Interviewer: The target is a glutaredoxin family protein from Chloroflexota: MTDADGVVEVTLYERAGCHLCEAAAARLEALAVTLPMRLERVDIESDEDLHRRFLVEIPVVAVGGMVVTREPVDLEAVRAAVLAARG

The starting nanobody, numbered sequentially, is: QVQLAETGGGLVQPGGARTLSCAASESIFSFASMGWYRQAPGKPRELVAEILPTGRTYYGDSLKGRFTISRDNAANTVNLQMNNLAPEDTALYYCNALRLTRRTAADYWGQGTQVTVSS

Structure prediction before any mutation:
């Protein structure tokens, strides 16, 4: 989903204490320096359905409601999805 | 309404092959992550394979490269090619579609199709 100025929302599904999630977040923040994207971090424990679905699969990265990668996180897949969402 | 219909199950001899197919309603197919899960008696349901709308795939750790997931966007189907089947692959195989809306997730499941590998 893009906002009014074309910035693409990228969602990282994570939980506290997940070292792979922390590494993914750092890589995604670095990617955001060079792309028109904004990282939203969603704790899967905030919702029972997210927790059930993703507990053993995190980190999971979505763009526009579509999962685009998970561990090992493929930053090129995220880049491609961000660019595709802009048109 | 999301509807998932699995086909392709049945009895298979060890070493055999089988293709499972899942037909999905058009209303969710283009943006859902689709996948196959399996559940053997007395065991938890486990991921077999997942395919993203972009075509990227993920596989469960125990499959040893024997299974291949693919999607046919024109037919709104997801297929699981299973090769070199063994008795430990005996399970009820479920098609799954995952719909995300930012802070919520909904899983849709088919009825399941039984694959039985004779010992």
């Amino acid at each position: 989903m893009t906002d009014a100025d074309g910035v693409v929302e990228v969602t990282l599904y994570e939980r506290a204490g997940c070292h792979l999630c922390e590494a993914a977040a750092a890589r995604l923040e670095a990617l955001a320096v060079t792309l028109p994207m904004r990282l939203e971090r969603v704790d899967i424990e905030s919702d029972e359905d997210l927790h059930r679905r993703f507990l053993v699969e995190i980190p999971v990265v979505a763009v526009g409601g579509m999962v685009v990668t998970r561990e090992p996180v493929d930053l090129e897949a995220v880049r491609a999805a961000v660019l595709a969402a802009r048109g | 309404q999301v509807q998932l219909a699995e086909t392709g199950g049945g009895l298979v001899q060890p070493g055999g092959a089988r293709t499972l197919s899942c037909a999905a309603s058009e209303s969710i197919f283009s943006f859902a992550s689709m996948g196959w899960y399996r559940q053997a008696p007395g065991k938890p349901r486990e991921l077999v394979a997942e395919i993203l709308p972009t075509g990227r795939t993920y596989y469960g750790d125990s499959l040893k490269g024997r299974f291949t997931i693919s999607r046919d966007n024109a037919a709104n189907t997801v297929n699981l090619q299973m090769n070199n089947l063994a008795p430990e692959d005996t399970a009820l195989y479920y098609c799954n579609a995952l719909r995300l809306t930012r802070r919520t997730a909904a899983d849709y499941w088919g009825q399941g199709t039984q694959v039985t590998v004779s010992s």

Designer: All structures and binding changes here are a computational model's predictions, and none is measured.

Interviewer: Take P53A in the binder's CDR2. The starting design has no reliable pose, so the proline has no contacts to report. Is this variant predicted to bind more tightly?

Designer: Yes, more tightly, and it becomes the incumbent. A pose emerges with the alanine resting against the target's M66. Removing proline's ring may let the loop settle against that strand.

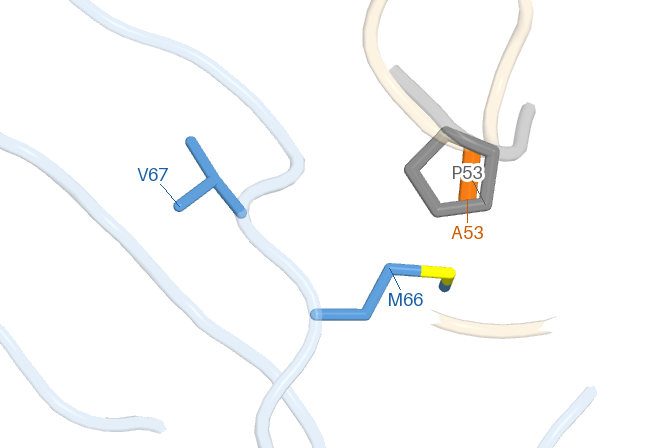
P53A beside the target's M66 and V67, with the old side chain gray, the new one orange and target residues blue. The close-ups each come from a single predicted structure, whose polar contacts are dashed; the description keeps to bonds found in a majority of the models.

Interviewer: In CDR3, L100 lies against the target's Y13, F54 and G65. Does L100F leave predicted affinity intact?

Designer: No, it drops, and the model cannot place the binder reliably. Phenylalanine is also hydrophobic, but its rigid ring is probably too broad for the space leucine fills.

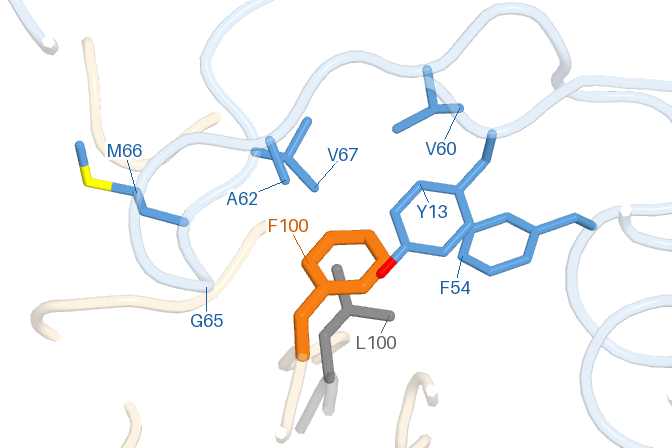
L100F with target residues including Y13, F54 and G65.

Interviewer: Y58 in CDR2 leans on the target's R70 and hydrogen-bonds to its backbone. Is Y58H predicted to bind worse than the incumbent?

Designer: Yes, worse, and the pose becomes uncertain. Histidine is shorter, so it probably cannot reach the backbone as tyrosine's hydroxyl does.

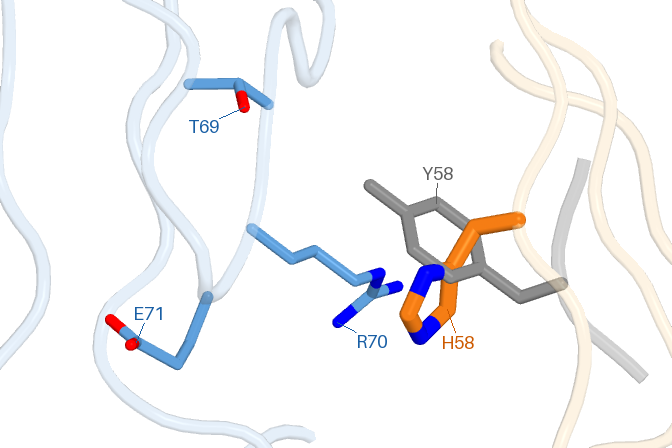
Y58H near the target's T69, R70 and E71.

Interviewer: L98 in CDR3 sits against the target's R53 and F54. What happens to binding with L98E?

Designer: Predicted binding falls sharply, with no dependable pose. An acid near arginine sounds attractive, but leucine likely covers the phenyl ring and arginine's hydrocarbon stem, where burying a charge would be costly.

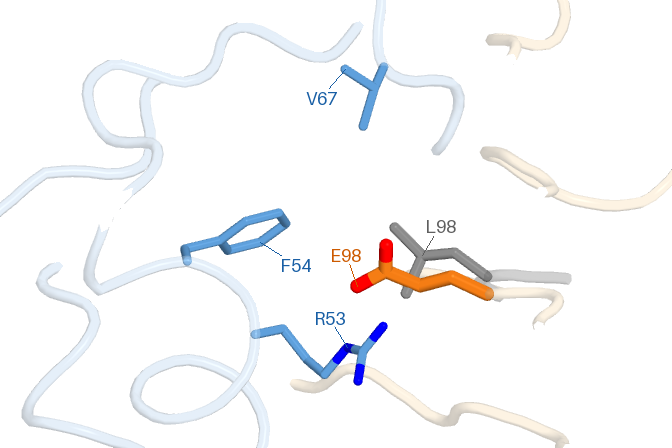
L98E with the target's R53, F54 and V67.

Interviewer: F29 in CDR1 has no consistent contact with the target. How does F29S fare?

Designer: It fares better in the prediction and is carried forward. Serine only grazes the target's M66, but the binder's A32 gains a backbone-to-backbone hydrogen bond with the target's V67, and its S33 bonds to the target's R53. The binder's L52 loses contact with the target's V68. The benefit seems indirect, perhaps a reseating of CDR1.

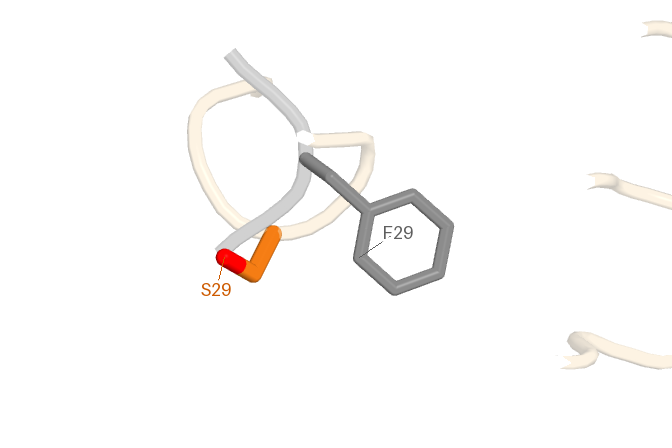
F29S, with no target residue close enough to draw.

Interviewer: R102 in CDR3 forms salt bridges with the target's E9 and E40, rests against E40, and makes a backbone hydrogen bond to Y13. Does R102K bind more tightly in the model?

Designer: Yes, and it is the new incumbent. Lysine keeps those contacts except the salt bridge to E40. A positive charge still suits this acidic patch, but the contacts don't explain why lysine does better.

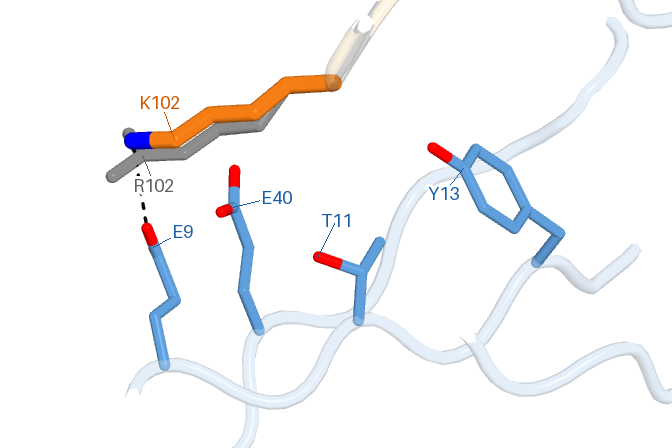
R102K with the target's E9, T11, Y13 and E40.

Interviewer: Next door, R103 only brushes the target's E40, V42, D47 and L50. Does predicted affinity survive R103Y?

Designer: No, it drops. Tyrosine hydrogen-bonds to the target's E40 and lies against V42, while the binder's A105 loses contact with the target's L50. That loss, or giving up a positive charge near acidic residues, may outweigh the gains in this design.

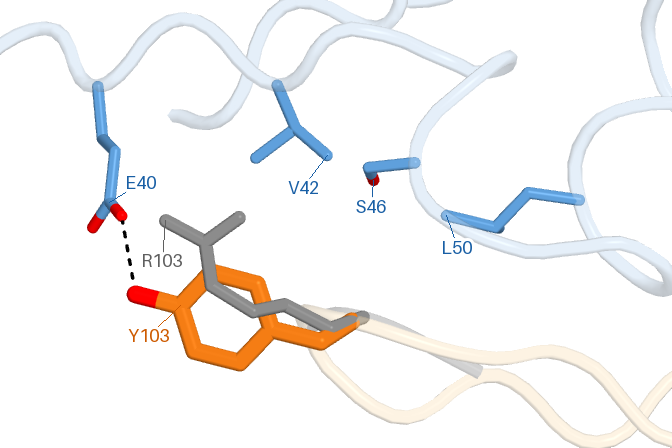
R103Y with the target's E40, V42, S46 and L50.

Interviewer: F31 in CDR1 makes glancing contact with the target's M66. Is F31Y expected to bind worse?

Designer: No, they're comparable, so the incumbent stays. Tyrosine skims M66 just as lightly, and its added hydroxyl apparently finds no partner.

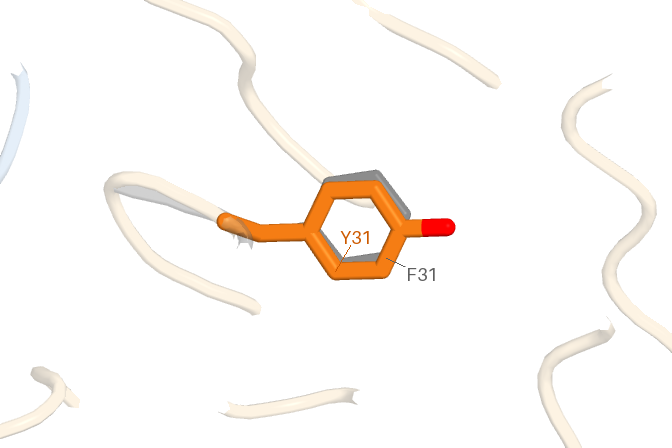
F31Y, with no target residue near enough to show.

Interviewer: A32 in CDR1 has that backbone bond to the target's V67. What does A32V do to binding?

Designer: Predicted binding decreases steeply, and the pose is no longer trustworthy. Backbone pairing brings the chains close together, probably leaving no room for a branched side chain.

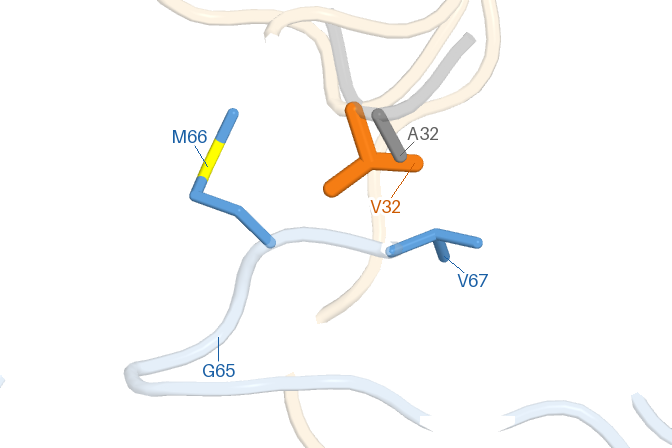
A32V beside the target's G65, M66 and V67.

Interviewer: A106 in CDR3 makes no lasting target contact. How does A106Y compare with the incumbent?

Designer: About equally in the prediction, and it isn't kept. Tyrosine finds no steady contact either, and the binder's A105 slips off the target's L50. Position 106 seems to contribute little directly.

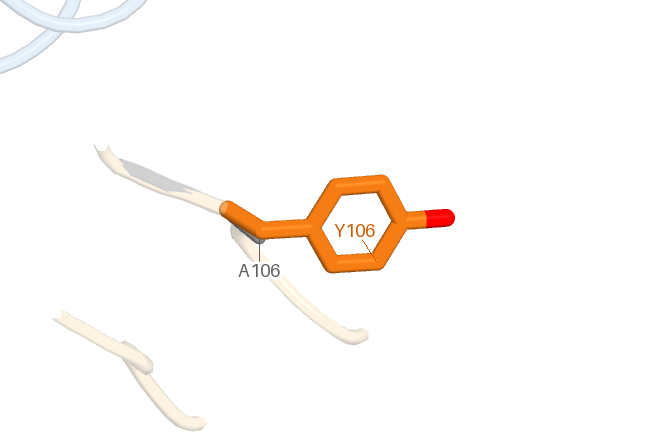
A106Y, with no target residue within drawing distance.

Interviewer: Now A53F, T104S and A105I together. In CDR2, A53 rests on the target's M66. In CDR3, T104 grazes the target's D47 and L50, and A105 lies against D49 and L50. Is predicted binding tighter?

Designer: No, much weaker. Phenylalanine still meets M66, serine has no steady contact, and isoleucine touches the target's D49 and R53, leaving L50. Extra bulk or lost contact with L50 could be responsible, but no mutation can be singled out.

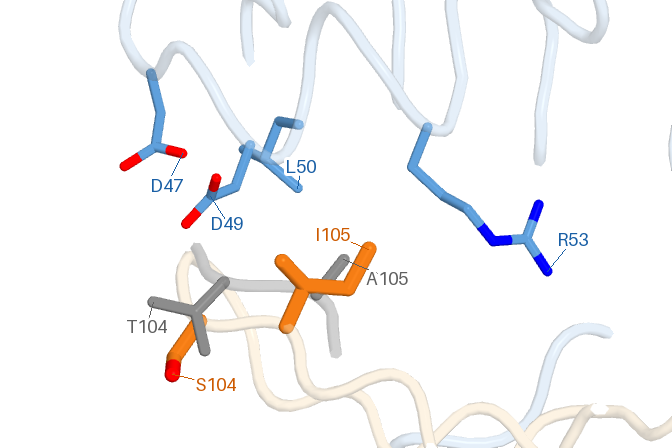
A105I and T104S with the target's D47, D49, L50 and R53.

Interviewer: Back to the binder's R103, lightly touching the target's E40, V42, D47 and L50. Does R103T preserve predicted affinity?

Designer: No, it falls a long way, although the framework's Y37 gains a hydrogen bond to the target's R53. Threonine grazes only D47 and L50. It has neither arginine's charge nor tyrosine's reach toward E40 and V42, which may be why it suffers more than tyrosine.

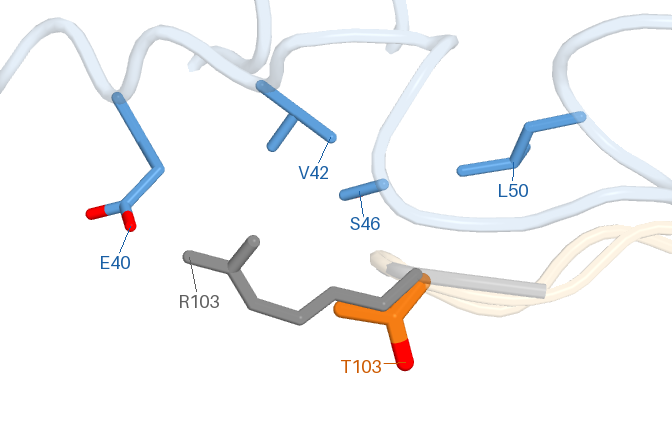
R103T with the target's E40, V42, S46 and L50.

Interviewer: N96, at the base of CDR3, just brushes the target's R53. Is N96E worse in the model?

Designer: No, it's better, and becomes the incumbent. Glutamate forms a salt bridge with R53, which probably outweighs the binder's A105 losing the target's L50. Unlike the acid at 98, this one gives arginine a partner without sacrificing a leucine's hydrophobic contact.

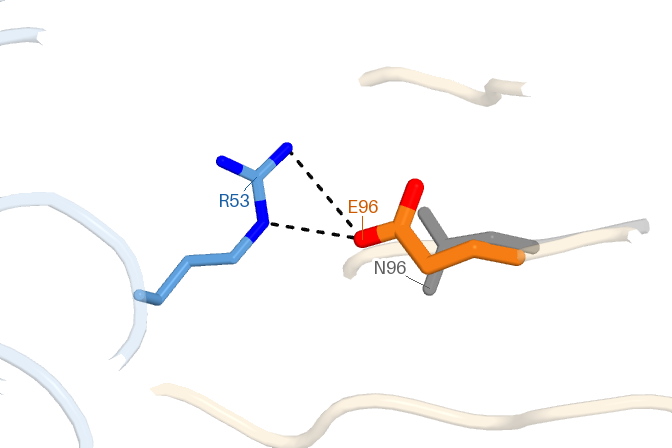
N96E beside the target's R53.

Interviewer: L98 still sits against the target's R53 and F54. What happens with L98I?

Designer: Predicted binding decreases. Isoleucine touches the same residues, and the binder's E96, T104 and A105 gain close contact with the target's R53, D47 and L50, respectively. But hydrogen bonds disappear from the binder's Y58 to the target's R70, from T101 to Y13, and from T104 to D47. Branching nearer the backbone may shift the binder enough to break them.

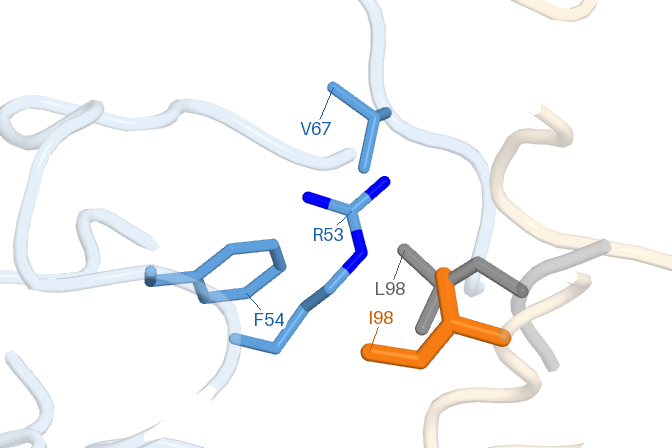
L98I with the target's R53, F54 and V67.

Interviewer: L52 in CDR2 rests against the target's V67. How does L52R fare?

Designer: Far worse in the prediction, with no credible pose. A long, charged side chain probably suits valine's nonpolar surface poorly, and the target's nearby R70 could repel it.

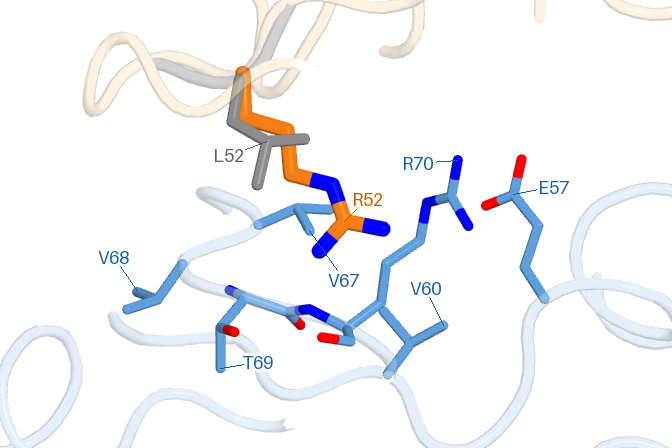
L52R laid onto the earlier design's pose, with target residues including E57, V67 and R70.

Interviewer: Y58 again, leaning on the target's R70 and bonded to its backbone. Does Y58W give tighter predicted binding?

Designer: No, far weaker. Tryptophan spreads over the target's R70, E71 and P72 but loses the hydrogen bond. Together with histidine, this suggests the position needs tyrosine's well-placed hydroxyl more than extra ring surface.

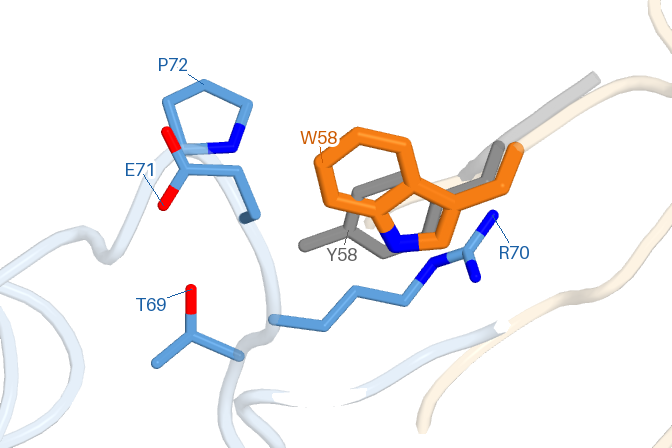
Y58W with the target's T69, R70, E71 and P72.

Interviewer: The binder's L100 now contacts the target's Y13 and F54. Does L100M leave predicted affinity intact?

Designer: No, it drops heavily. Methionine keeps both and reaches the target's G65, but the binder's T104 loses its hydrogen bond to the target's D47, and its D107 loses a salt bridge to the target's R53. Considering phenylalanine too, leucine's particular shape may hold CDR3 in register.

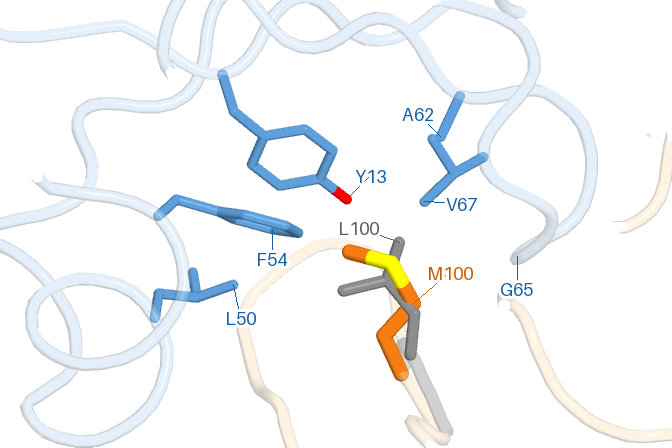
L100M with target residues including Y13, F54 and G65.

Interviewer: Consider R56T, R103Y and A106Y together. R56 in CDR2 lies against the target's D74 and forms a salt bridge with it. R103 grazes the target's D47 and L50, and A106 has no steady contact. Is this variant predicted to be worse?

Designer: No, it's better, and all three are carried forward. Y103 hydrogen-bonds to the target's E40 and rests on V42, while T56 and Y106 have no consistent contacts. Earlier, R103Y alone was unfavorable and A106Y neutral, but R56T has no variant of its own and the incumbent has since gained E96. Credit can't be assigned, though the D74 salt bridge appears dispensable here.

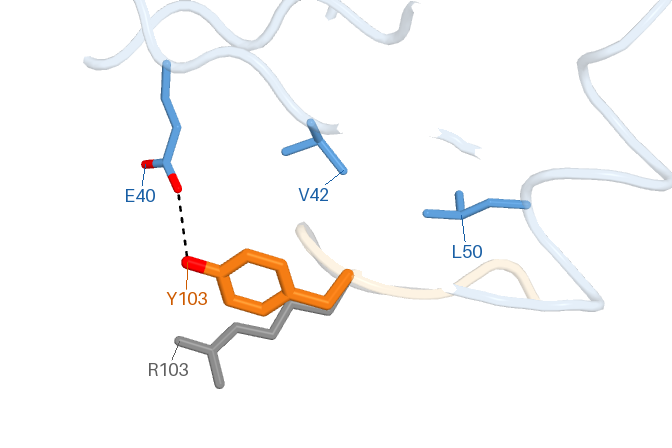
R103Y with the target's E40, V42 and L50.

Interviewer: The binder's A32 now touches the target's M66 as well as pairing with the V67 backbone. What happens with A32W?

Designer: Predicted binding decreases greatly, and the model finds no reliable placement. As with valine, a larger side chain probably forces the paired backbones apart. The incumbent stays.

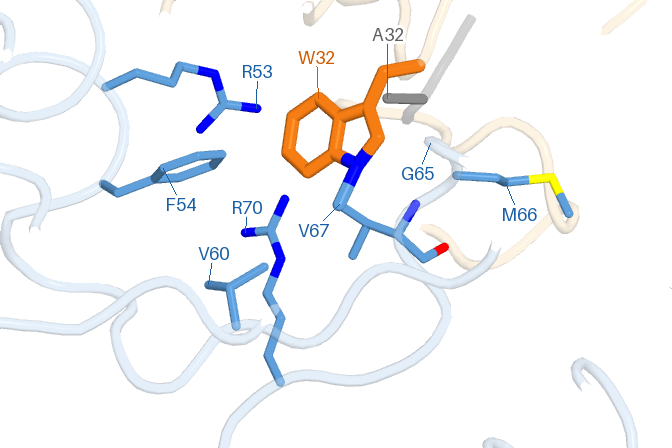
A32W with target residues including F54, G65, M66 and V67.

Interviewer: Which design is best overall?

Designer: The one carrying F29S, P53A, R56T, N96E, R102K, R103Y and A106Y. It is predicted to bind far better than the start, with a confidently modelled interface: QVQLAETGGGLVQPGGARTLSCAASESISSFASMGWYRQAPGKPRELVAEILATGTTYYGDSLKGRFTISRDNAANTVNLQMNNLAPEDTALYYCEALRLTKYTAYDYWGQGTQVTVSS

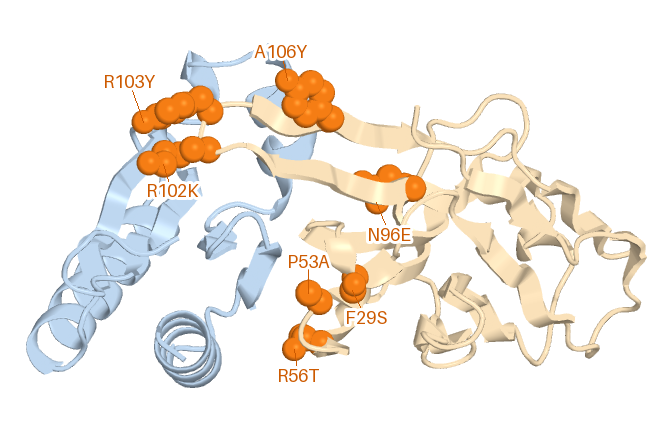
The final complex, with the target pale blue, the binder pale orange and side chains that differ from the start as orange spheres.

Interviewer: What does this target want from a binder?

Designer: The predictions favor closely fitted leucines at binder positions 98 and 100, covering the target's F54 with R53 and Y13, and at 52, against V67. They favor alanine at 32, where the backbone pairs with V67, alanine at 53 against M66, and serine over phenylalanine at 29. Position 58 favors tyrosine, bonded to the target's R70 backbone.

Around that core, they favor complementary charges. The binder's E50, E96 and D107 form salt bridges with the target's R53, and S33 hydrogen-bonds to it. E50 also pairs with the target's R70, though it sits near the like-charged E57. The binder's K102 meets the target's E9 and E40 in the final model, and both it and T101 make backbone hydrogen bonds to Y13. The binder's T104 bonds to the target's D47, while tyrosine at 103 reaches E40 and V42 but is favored only in combination.

The predictions argue against bulk at 32, charge at 52 or 98, other rings at 58, threonine at 103, and even conservative replacements of L98 and L100. Added contact at one position often comes with lost hydrogen bonds or salt bridges elsewhere, so judge each mutation across the whole interface.